# Editing an antibody Fv against a Stenotrophomonas DUF6508 protein

The target was a DUF6508 domain-containing protein from Stenotrophomonas, possibly a single domain of it.

Target sequence: MTLEPHLTREQLDCFIEYATSVLRSREAGQDVSPALEEFLAAVYAKGFVVPYDWISAYALHARDLEDAALLQSMDLDAFRRAAITHLRMDRFSEGHLKHLLQTGYFAAMAERARQLRTTLRGTP

Starting Fv, numbered sequentially along each chain: VH: QVQLVQSGAEVKKPGASVKVSCKVSGYTFTNYAMHWVRQAPGKGLEWMGGFEFGDIGRIYAQKFQGRVTMTEDTSTDTAYMELSSLRSEDTAVYYCATTFFDDDGGKRSDPWGRGTLVTVSS VL: QSALTQPPSASGSPGQSVTISCTGTSSDLLKKGPVSWYQQHPGKAPKLMIYEDSKRLSGVPDRFSGSKSGNTASLTVSGLQAEDEADYYCSSFDLSELAEVFGTGTKVTVL

A model of the two together, with the target as the first chain:
């Protein structure tokens, strides 16, 4: 049910930090490619991305996976599953994360991550 | 720099299986996608499927669903493609290919193996 | 059977330009997905030249250029040289099928 190893606060903080950097580059009118590469490298290195049958999830739920309204109802595990799906899809369908930036879904992911972060018991 | 070293040519009879290997040399971290593509003699390129090292997900082209299995051994940085119930029309060169970014998130590279000829004949 | 159609051949003299088209058989395949272009010399593995419609891989000469308009992508080889004689394939990831698709291929001849 819940992905293992469980998502840590540090992993979620890494996602938020680097996703925010991507959004700032976009707002500044910069080429987002360097920021996206850094985001991917950081979240993979931190262990945010774990093995999960994202291909079956995408095949069954493709429309839901790009619906920002449904994103707002996701708990931490559902959010992580959706995020992993998009991160792995970008390895196969080039420009997938750029597409999510253009639709506003990437910004919605960053916002949902921040909301979910406030529900975790944090270190000082 | 990164090289994909494939196993040698194979001759098989109809109904047999073949397992082709692809060893990644010059890179030891498994966060890149591996693709398998075949090419029958005198024909075009045909994508068979792919997976990312360290993941359990596999994408198989519909044509090969049920006959192909793609696996890995992360301890040896080796990918495998197994095709079962071979027929003469499976005679082809089988390629592995990947995408990675060099050190420091720099330039993109998309290396291909040299190919493995699989001949299916009675 | 391929979802990406290319002309079977194209030719030009040294120094001229050749343009290869790649069209999705479904009307929106290439509208949704980025296009890559591969070059293959006889007996060799394919080599990626262009990705994300128009980006050249490092080391690819700038005489190779890609573009896309609607459901059709194009590869243009300008300043044609003898070593450009090869087969060229377009490709794109088809999200509806969760599969990479290669075009039918174009043999470029340098006259």
């Amino acid at each position: 049910m819940t992905l293992e190893p469980h998502l840590t606060r540090e992993q979620l903080d890494c996602f938020i930090e680097y996703a925010t950097s991507v959004l700032r580059s976009r707002e500044a009118g910069q080429d987002v490619s360097p920021a996206l590469e850094e985001f991917l490298a950081a979240v993979y290195a931190k262990g945010f991305v774990v093995p999960y049958d994202w291909i079956s999830a995408y095949a069954l739920h493709a429309r839901d996976l790009e619906d920002a309204a449904l994103l707002q109802s996701m708990d931490l595990d559902a959010f992580r599953r959706a995020a992993i799906t998009h991160l792995r899809m970008d390895r196969f369908s080039e420009g997938h994360l750029k597409h999510l930036l253009q639709t506003g879904y990437f910004a919605a992911m960053a916002e949902r991550a921040r909301q979910l972060r406030t529900t975790l018991r944090g270190t000082p | 720099q990164v090289q994909l070293v494939q196993s040698g040519a194979e001759v098989k009879k109809p109904g047999a299986s073949v397992k082709v290997s692809c060893k990644v040399s010059g890179y030891t971290f498994t966060n890149y996608a591996m693709h398998w593509v075949r090419q029958a003699p005198g024909k075009g390129l045909e994508w068979m499927g792919g997976f990312e090292f360290g993941d359990i997900g596999r994408i198989y082209a519909q044509k090969f669903q049920g006959r192909v299995t793609m696996t890995e051994d992360t301890s040896t940085d080796t990918a495998y493609m197994e095709l079962s119930s071979l027929r003469s029309e499976d005679t082809a060169v089988y390629y592995c290919a990947t995408t990675f970014f060099d050190d420091d998130g720099g330039k993109r590279s998309d290396p291909w193996g040299r190919g493995t000829l699989v001949t299916v004949s009675s | 059977q391929s979802a990406l159609t290319q002309p079977p051949s194209a030719s030009g003299s040294p120094g001229q330009s050749v343009t290869i088209s790649c069209t999705g058989t479904s009307s929106d395949l290439l509208k949704k997905g980025p296009v890559s272009w591969y070059q293959q010399h006889p007996g060799k593995a394919p080599k990626l030249m262009i990705y994300e419609d128009s980006k050249r891989l490092s080391g690819v000469p700038d005489r190779f250029s890609g573009s896309k308009s609607g459901n059709t992508a194009s590869l243009t080889v300008s300043g044609l040289q003898a070593e450009d004689e090869a087969d060229y394939y377009c490709s794109s990831f088809d999200l509806s099928e969760l599969a990479e698709v290669f075009g039918t291929g174009t043999k470029v001849t340098v006259l």

Every structure and outcome here was computed, and none rests on a binding measurement.

## Round 1: VH N31Y + K107P + S109I

VH Asn31, in CDR-H1, lay against the target's Tyr44, while VH Lys107 and Ser109, in CDR-H3, had no steady partners. Replacing all three was predicted to be very harmful. No reliable pose emerged, so contacts could not explain the loss, and the starting design remained the template.

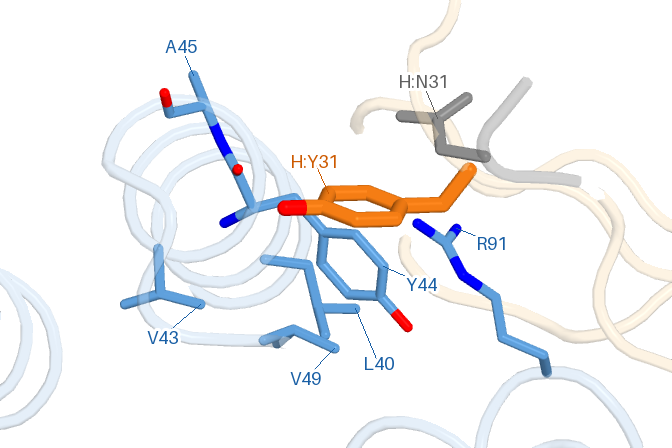
VH N31Y, overlaid on the earlier pose near Tyr44 and Arg91, with the old side chain gray, the new one orange and target residues blue. Only one of the repeated predictions is pictured each time, with dashes for its possible hydrogen bonds; the description keeps to bonds found in a majority of the models.

## Round 2: VL Y51W + L98Y

Framework residue VL Tyr51 rested on target Glu94, and VL Leu98, in CDR-L3, on Tyr58 and Ala59. The pair of larger aromatics was expected to reduce affinity and was dropped. VL Trp51 kept the Glu94 contact, and VL Tyr98 added Met89 and a hydrogen bond to the Ala59 backbone. However, VH Glu52 stopped packing on Arg88, so the extra bulk may have shifted the fit.

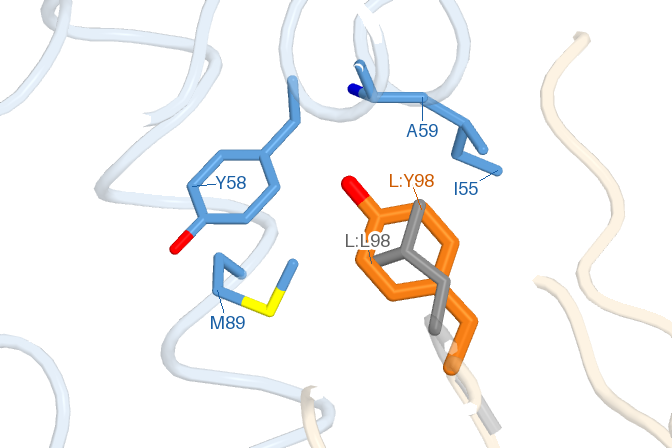
VL L98Y beside target Tyr58, Ala59 and Met89.

## Round 3: VL K31R + P34N

In CDR-L1, VL Lys31 had no steady contact and VL Pro34 lay on target Glu94. These edits were predicted to be helpful, and the variant became the template. VL Arg31 found no lasting partner, VL Asn34 only grazed Glu94 and Gly95, and VH Glu52 lost its packing on Arg88. The contacts did not account for the gain.

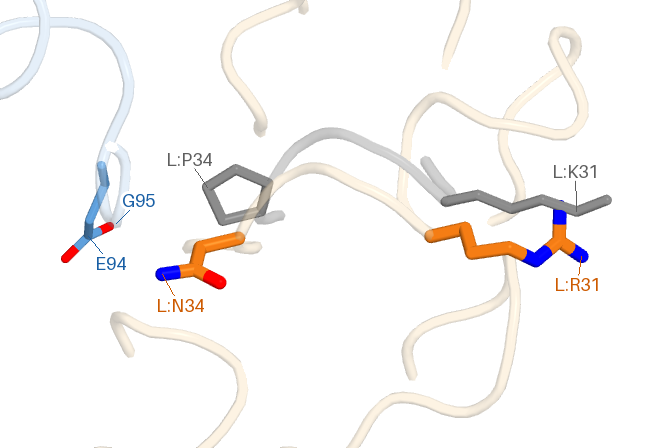
VL K31R + P34N near target Glu94 and Gly95.

## Round 4: VH G106A + R108G

Within CDR-H3, VH Gly106 brushed target Glu37 and VH Arg108 formed a salt bridge with Glu94. Affinity was expected to fall with these edits, leaving the template unchanged. Neither new residue held a contact. Loss of the charge pair was the likeliest cause, and a new backbone hydrogen bond between VL Glu52 and Glu94 apparently did not compensate.

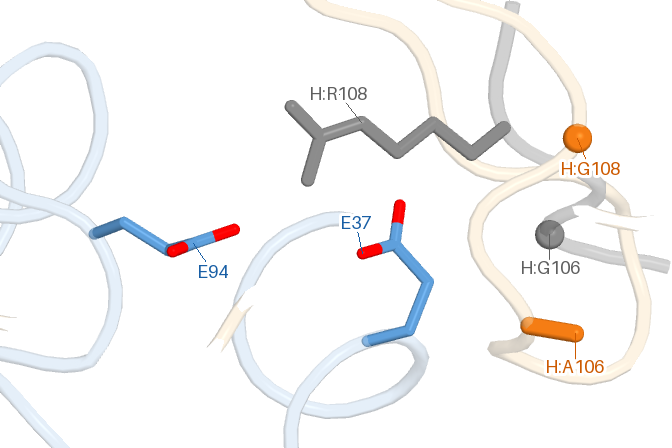
VH G106A + R108G with target Glu37 and Glu94.

## Round 5: VH F101E + VL L95Y

VH Phe101, in CDR-H3, leaned on target Glu37, and VL Leu95, in CDR-L3, on Tyr58 and Met89. The combination was predicted to be harmless but no improvement, and was not adopted. VL Tyr95 kept the leucine's partners and added hydrogen bonds to Ser93 and His96. VH Glu101, meanwhile, put a negative charge beside Glu37, so a gain and a repulsion may have cancelled.

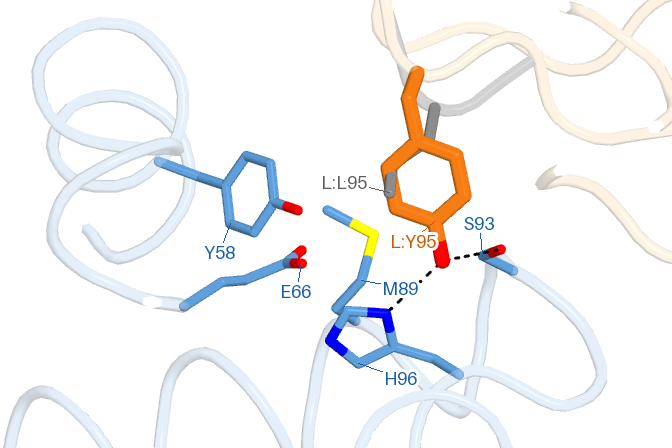
VL L95Y among target Tyr58, Met89, Ser93 and His96.

## Round 6: VH G50A + E52K + G106K

VH Glu52, in CDR-H2, hydrogen-bonded to target Tyr44 and formed salt bridges with Arg88 and Arg91. VH Gly50 and Gly106 lightly touched Phe92 and Glu37, respectively. The variant was expected to reduce affinity sharply and was discarded. It had no dependable pose, but a lysine facing the arginines would plausibly turn attraction into repulsion.

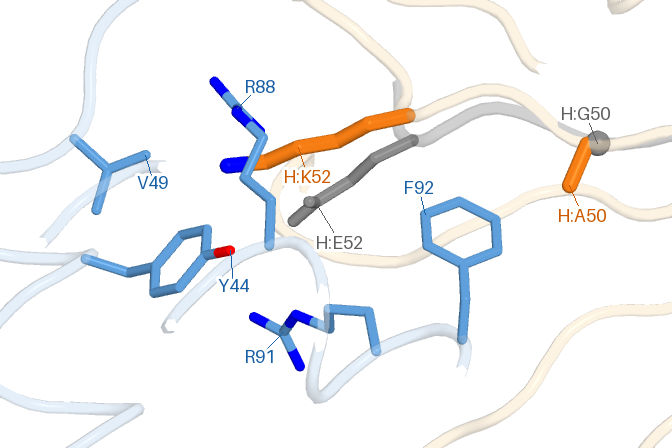
VH G50A + E52K, overlaid on the earlier pose near target Tyr44, Arg88, Arg91 and Phe92.

## Round 7: VH F101N + VL N34H + L98W

VH Phe101 contacted target Glu37, VL Asn34 skimmed Glu94 and Gly95, and VL Leu98 lay on Tyr58 and Met89. Predicted to be strongly harmful, this set was rejected. VH Asn101 scarcely reached Glu37, VL His34 settled onto Glu94 and Gly95, and VL Trp98 extended to Trp54 and Ile55. As in round 2, a large ring at VL 98 may have crowded this helical surface, although it was never tested alone.

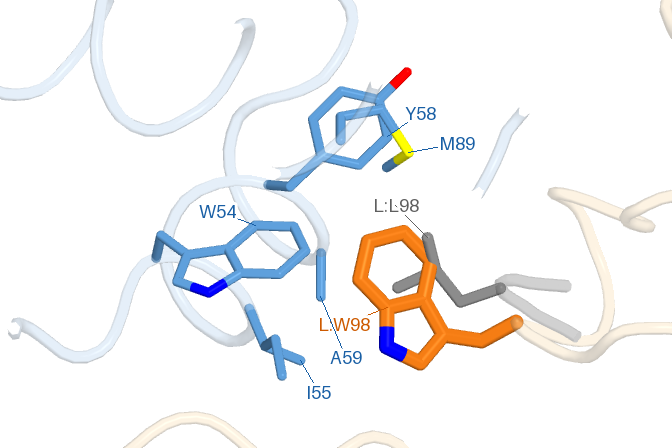
VL L98W against target Trp54, Ile55, Tyr58 and Met89.

## Round 8: VH G57A + T99H + VL K32G

VH Gly57, in CDR-H2, just reached target Trp54 and Ile55. VH Thr99, in CDR-H3, and VL Lys32, in CDR-L1, had no stable contacts. Together the edits were expected to enhance affinity, and all entered the template.

VH Ala57 now packed on Trp54, VH His99 grazed Arg91 and Phe92, and VL Gly32 stayed clear. VH Glu52 regained its packing on Arg88 and VH Phe100 met Arg91, while VH Phe101 left Glu37. A methyl group against the indole and a closer fit around the arginines could both have contributed.

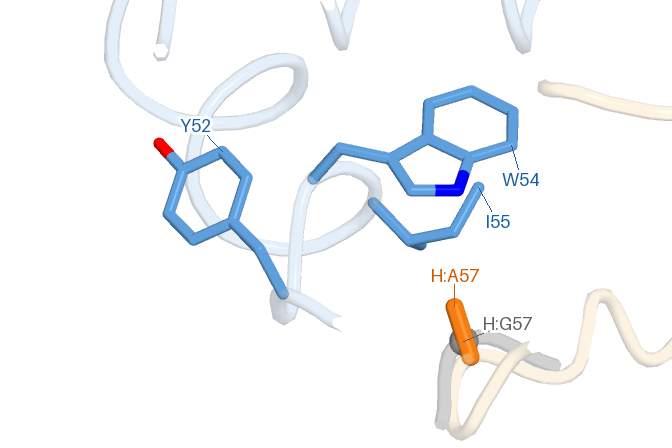
VH G57A beside target Tyr52, Trp54 and Ile55.

## Round 9: VH F100I + VL F93M + L98N

VH Phe100 rested on target Arg91 and Glu94. In CDR-L3, VL Phe93 covered Met89, Phe92 and Ser93, and VL Leu98 touched Tyr58. The changes were predicted to be severely harmful, and the template stood. VH Ile100 retained its partners, but VL Met93 lost Met89 and VL Asn98 traded Tyr58 for Ile55. Removing two rings and making a leucine polar probably weakened the nonpolar packing.

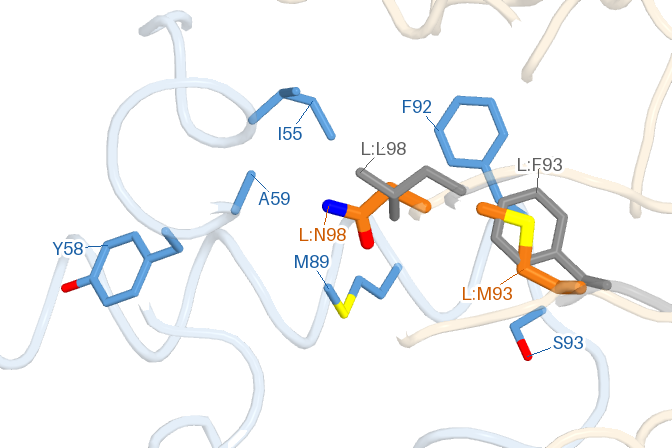
VL F93M + L98N near target Ile55, Tyr58, Met89 and Phe92.

## Round 10: VH E52Q + VL S36Y

VH Glu52 bonded to target Tyr44, Arg88 and Arg91, whereas VL Ser36, in CDR-L1, made only glancing contact with Glu94. This pair was expected to reduce affinity and was set aside. VH Gln52 hydrogen-bonded to Tyr44 and Arg88, and VL Tyr36 to Glu94, but the salt bridges at VH 52 were gone. Neutral hydrogen bonds seemed a poor substitute for the charge.

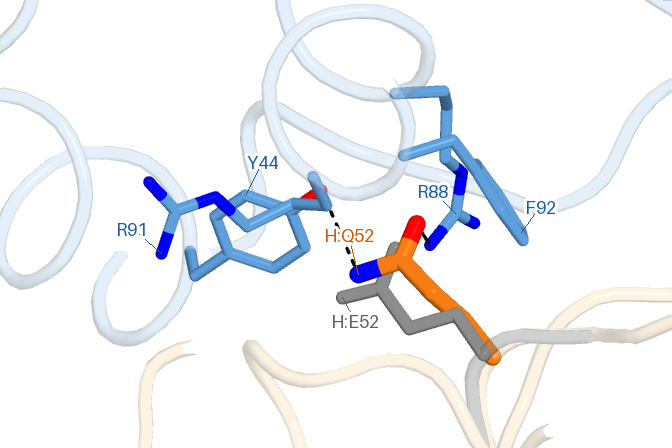
VH E52Q with target Tyr44, Arg88 and Arg91.

## Round 11: VH F100Y + VL L98I

VH Phe100 lay against target Arg91 and Glu94, and VL Leu98 against Tyr58. These conservative edits were predicted to be harmless, with no gain to carry forward. VH Tyr100 kept the same partners, and VL Ile98 touched Ile55, Tyr58 and Ala59. Preserving a ring at one site and a branched aliphatic chain at the other evidently sufficed.

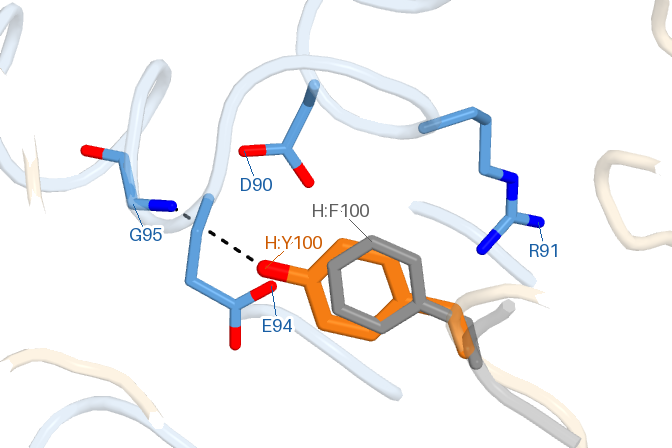
VH F100Y beside target Arg91 and Glu94.

## Round 12: VH N31I + D55Q

VH Asn31 contacted target Tyr44. VH Asp55, in CDR-H2, made a hydrogen bond to Trp54 and a salt bridge with Arg88. A large drop in affinity was expected from the two edits, and neither was kept. VH Gln55 hydrogen-bonded to Arg88 but lost both original bonds, and VH Ile31 moved to Arg91. VH Glu52 also lost Tyr44, and VH Ile56 lost Pro51, suggesting that the damage spread across CDR-H2.

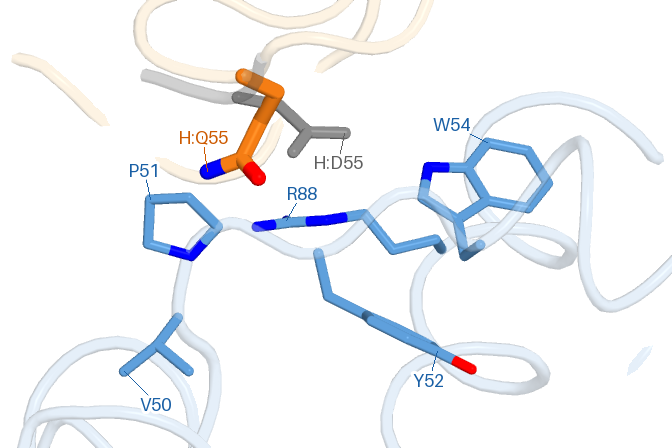
VH D55Q near target Pro51, Trp54 and Arg88.

## Round 13: VH F51G + E52A

VH Phe51, in CDR-H2, only brushed target Phe92, next to VH Glu52 with its bonds to Tyr44, Arg88 and Arg91. Truncating both was predicted to be harmful, so the template was retained. VH Gly51 still grazed Phe92, VH Ala52 hardly reached Arg88, and VH Ile59 came off Trp54. The missing carboxylate was a likely cause, though glycine may also have loosened the loop.

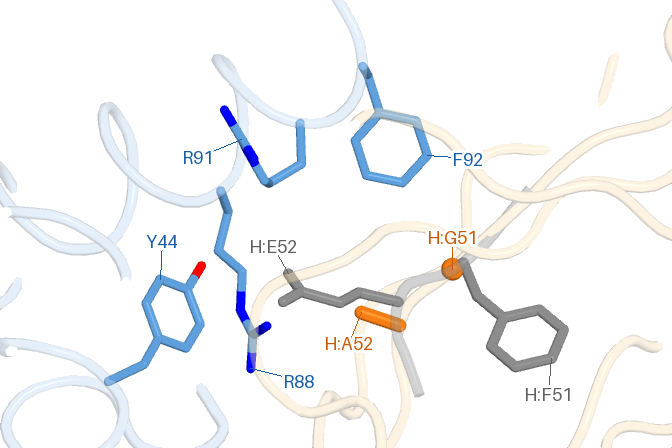
VH F51G + E52A with target Tyr44, Arg88, Arg91 and Phe92.

## Round 14: VH A33Y + H99Q + VL F93L

VH Ala33, in CDR-H1, sat on target Phe92, VH His99 skimmed Arg91 and Phe92, and VL Phe93 spanned Met89, Phe92 and Ser93. The variant was expected to reduce affinity greatly and went no further. VH Tyr33 stayed on Phe92 and VH Gln99 grazed Arg91 and Glu94, but VL Leu93 and Leu95 both lost Met89. Added bulk on one side of Phe92 and a missing ring on another may have spoiled the fit.

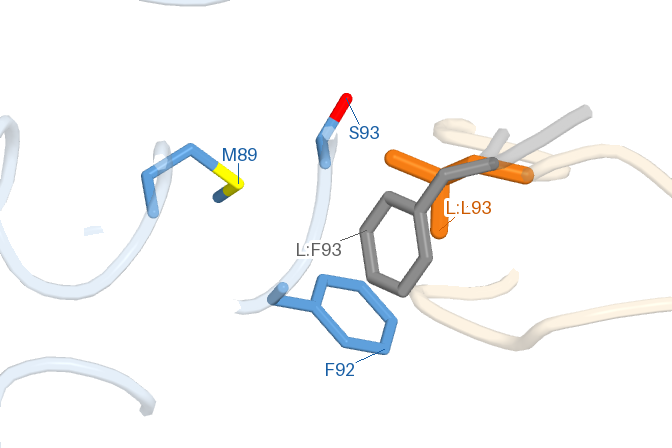
VL F93L against target Met89, Phe92 and Ser93.

## Round 15: VH E52W + VL L95M

VH Glu52 engaged target Tyr44, Arg88 and Arg91, and VL Leu95 touched Tyr58 and Met89. Their replacement was predicted to be highly harmful and was declined. VH Trp52 packed on Trp54, Arg88 and Phe92 and bonded to the Arg88 backbone, but gave up Tyr44 and the salt bridges. VL Met95 kept only Met89. New packing again seemed unable to replace the acid.

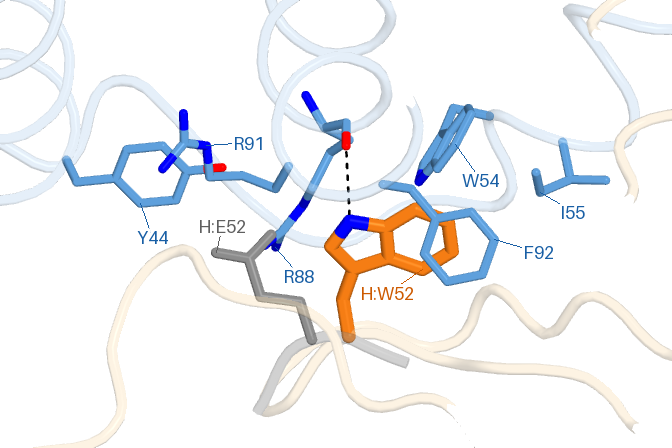
VH E52W among target Tyr44, Trp54, Arg88 and Phe92.

## Round 16: VL K55R + L95Y

VL Lys55, in CDR-L2, hydrogen-bonded to target Ser33 near the like-charged Lys98, and VL Leu95 lay on Tyr58 and Met89. The pair was expected to enhance affinity and formed the next template.

VL Arg55 kept the Ser33 bond and, though still near Lys98, gained a salt bridge with Asp31, probably through its longer reach. VL Tyr95 repeated the hydrogen bonds to Ser93 and His96 seen in round 5, this time without the accompanying VH Glu101. Either edit, or both, could have supplied the benefit.

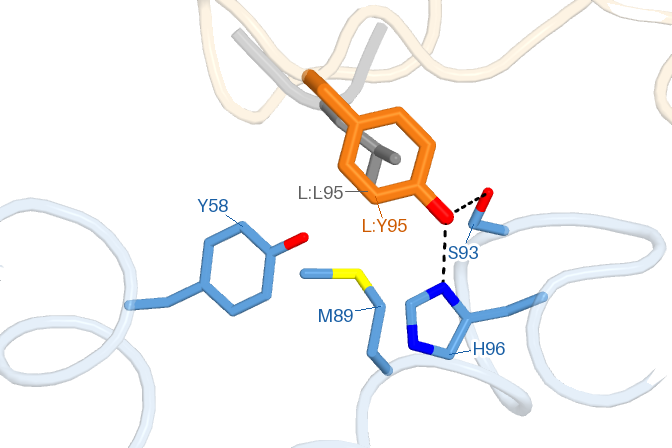
VL L95Y with target Tyr58, Met89, Ser93 and His96.

## Round 17: VL Y51L + F93A

VL Tyr51 by now only grazed target Glu94, while VL Phe93 still covered Met89, Phe92 and Ser93. Shrinking both was predicted to be very harmful, and the template held. VL Leu51 remained marginal, but VL Ala93 kept just a faint contact with Ser93, and VL Arg55 swapped Asp31 for Glu37. The loss of the ring over Met89 and Phe92 was the most plausible explanation.

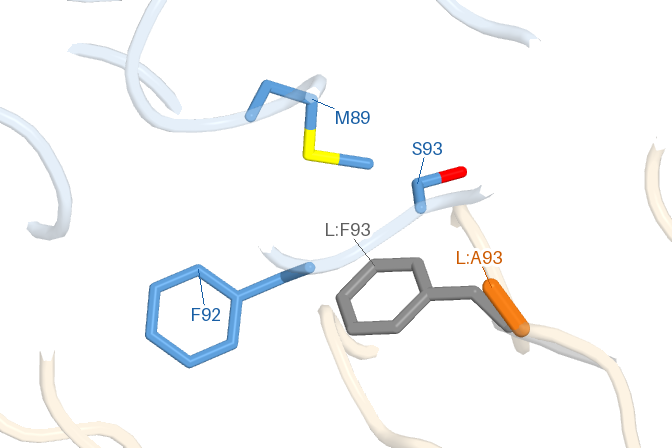
VL F93A beside target Met89, Phe92 and Ser93.

## The final design

The best design was that of round 16, carrying VH G57A + T99H and VL K31R + K32G + P34N + K55R + L95Y. Its interface was modelled with confidence, and its predicted affinity was far better than that of the starting Fv.

Final sequence: VH: QVQLVQSGAEVKKPGASVKVSCKVSGYTFTNYAMHWVRQAPGKGLEWMGGFEFGDIARIYAQKFQGRVTMTEDTSTDTAYMELSSLRSEDTAVYYCATHFFDDDGGKRSDPWGRGTLVTVSS VL: QSALTQPPSASGSPGQSVTISCTGTSSDLLRGGNVSWYQQHPGKAPKLMIYEDSRRLSGVPDRFSGSKSGNTASLTVSGLQAEDEADYYCSSFDYSELAEVFGTGTKVTVL

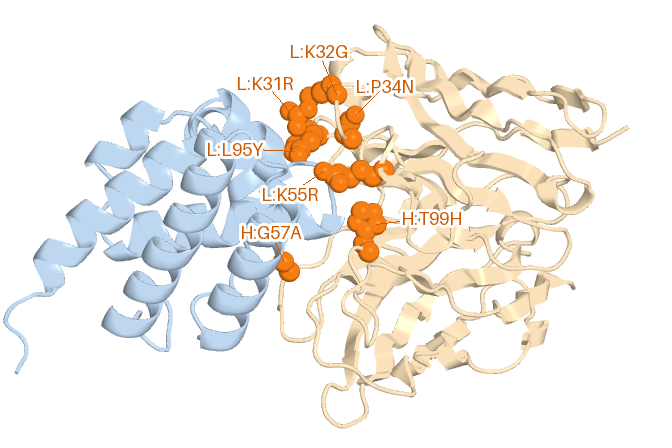
The final complex, with the target pale blue, the binder pale orange and the side chains that differ from the start as orange spheres.

## What the target wanted from a binder

Because edits came in groups, the preferences at single positions were inferences. The predictions favored acids at VH 52 and 55, facing target Arg88 and hydrogen-bonding to Tyr44 and Trp54, respectively. They also favored arginine at VH 108 for Glu94 and at VL 55 for Asp31 and Ser33.

Around target Met89 and Phe92, they favored phenylalanine at VL 93, with a tyrosine at VL 95 able to bond to Ser93 and His96. Phenylalanine or tyrosine suited VH 100, against Arg91 and Glu94. Compact nonpolar residues suited the helix bearing Trp54 and Tyr58, with alanine at VH 57, the untouched isoleucine at VH 59, and leucine or isoleucine at VL 98.

The predictions disfavored variants that removed either CDR-H2 acid or VH Arg108, replaced VH Asn31 with a hydrophobic residue, took the ring from VL 93, or put an aromatic or asparagine at VL 98. Extra contacts did not rescue designs that had given up those charge pairs.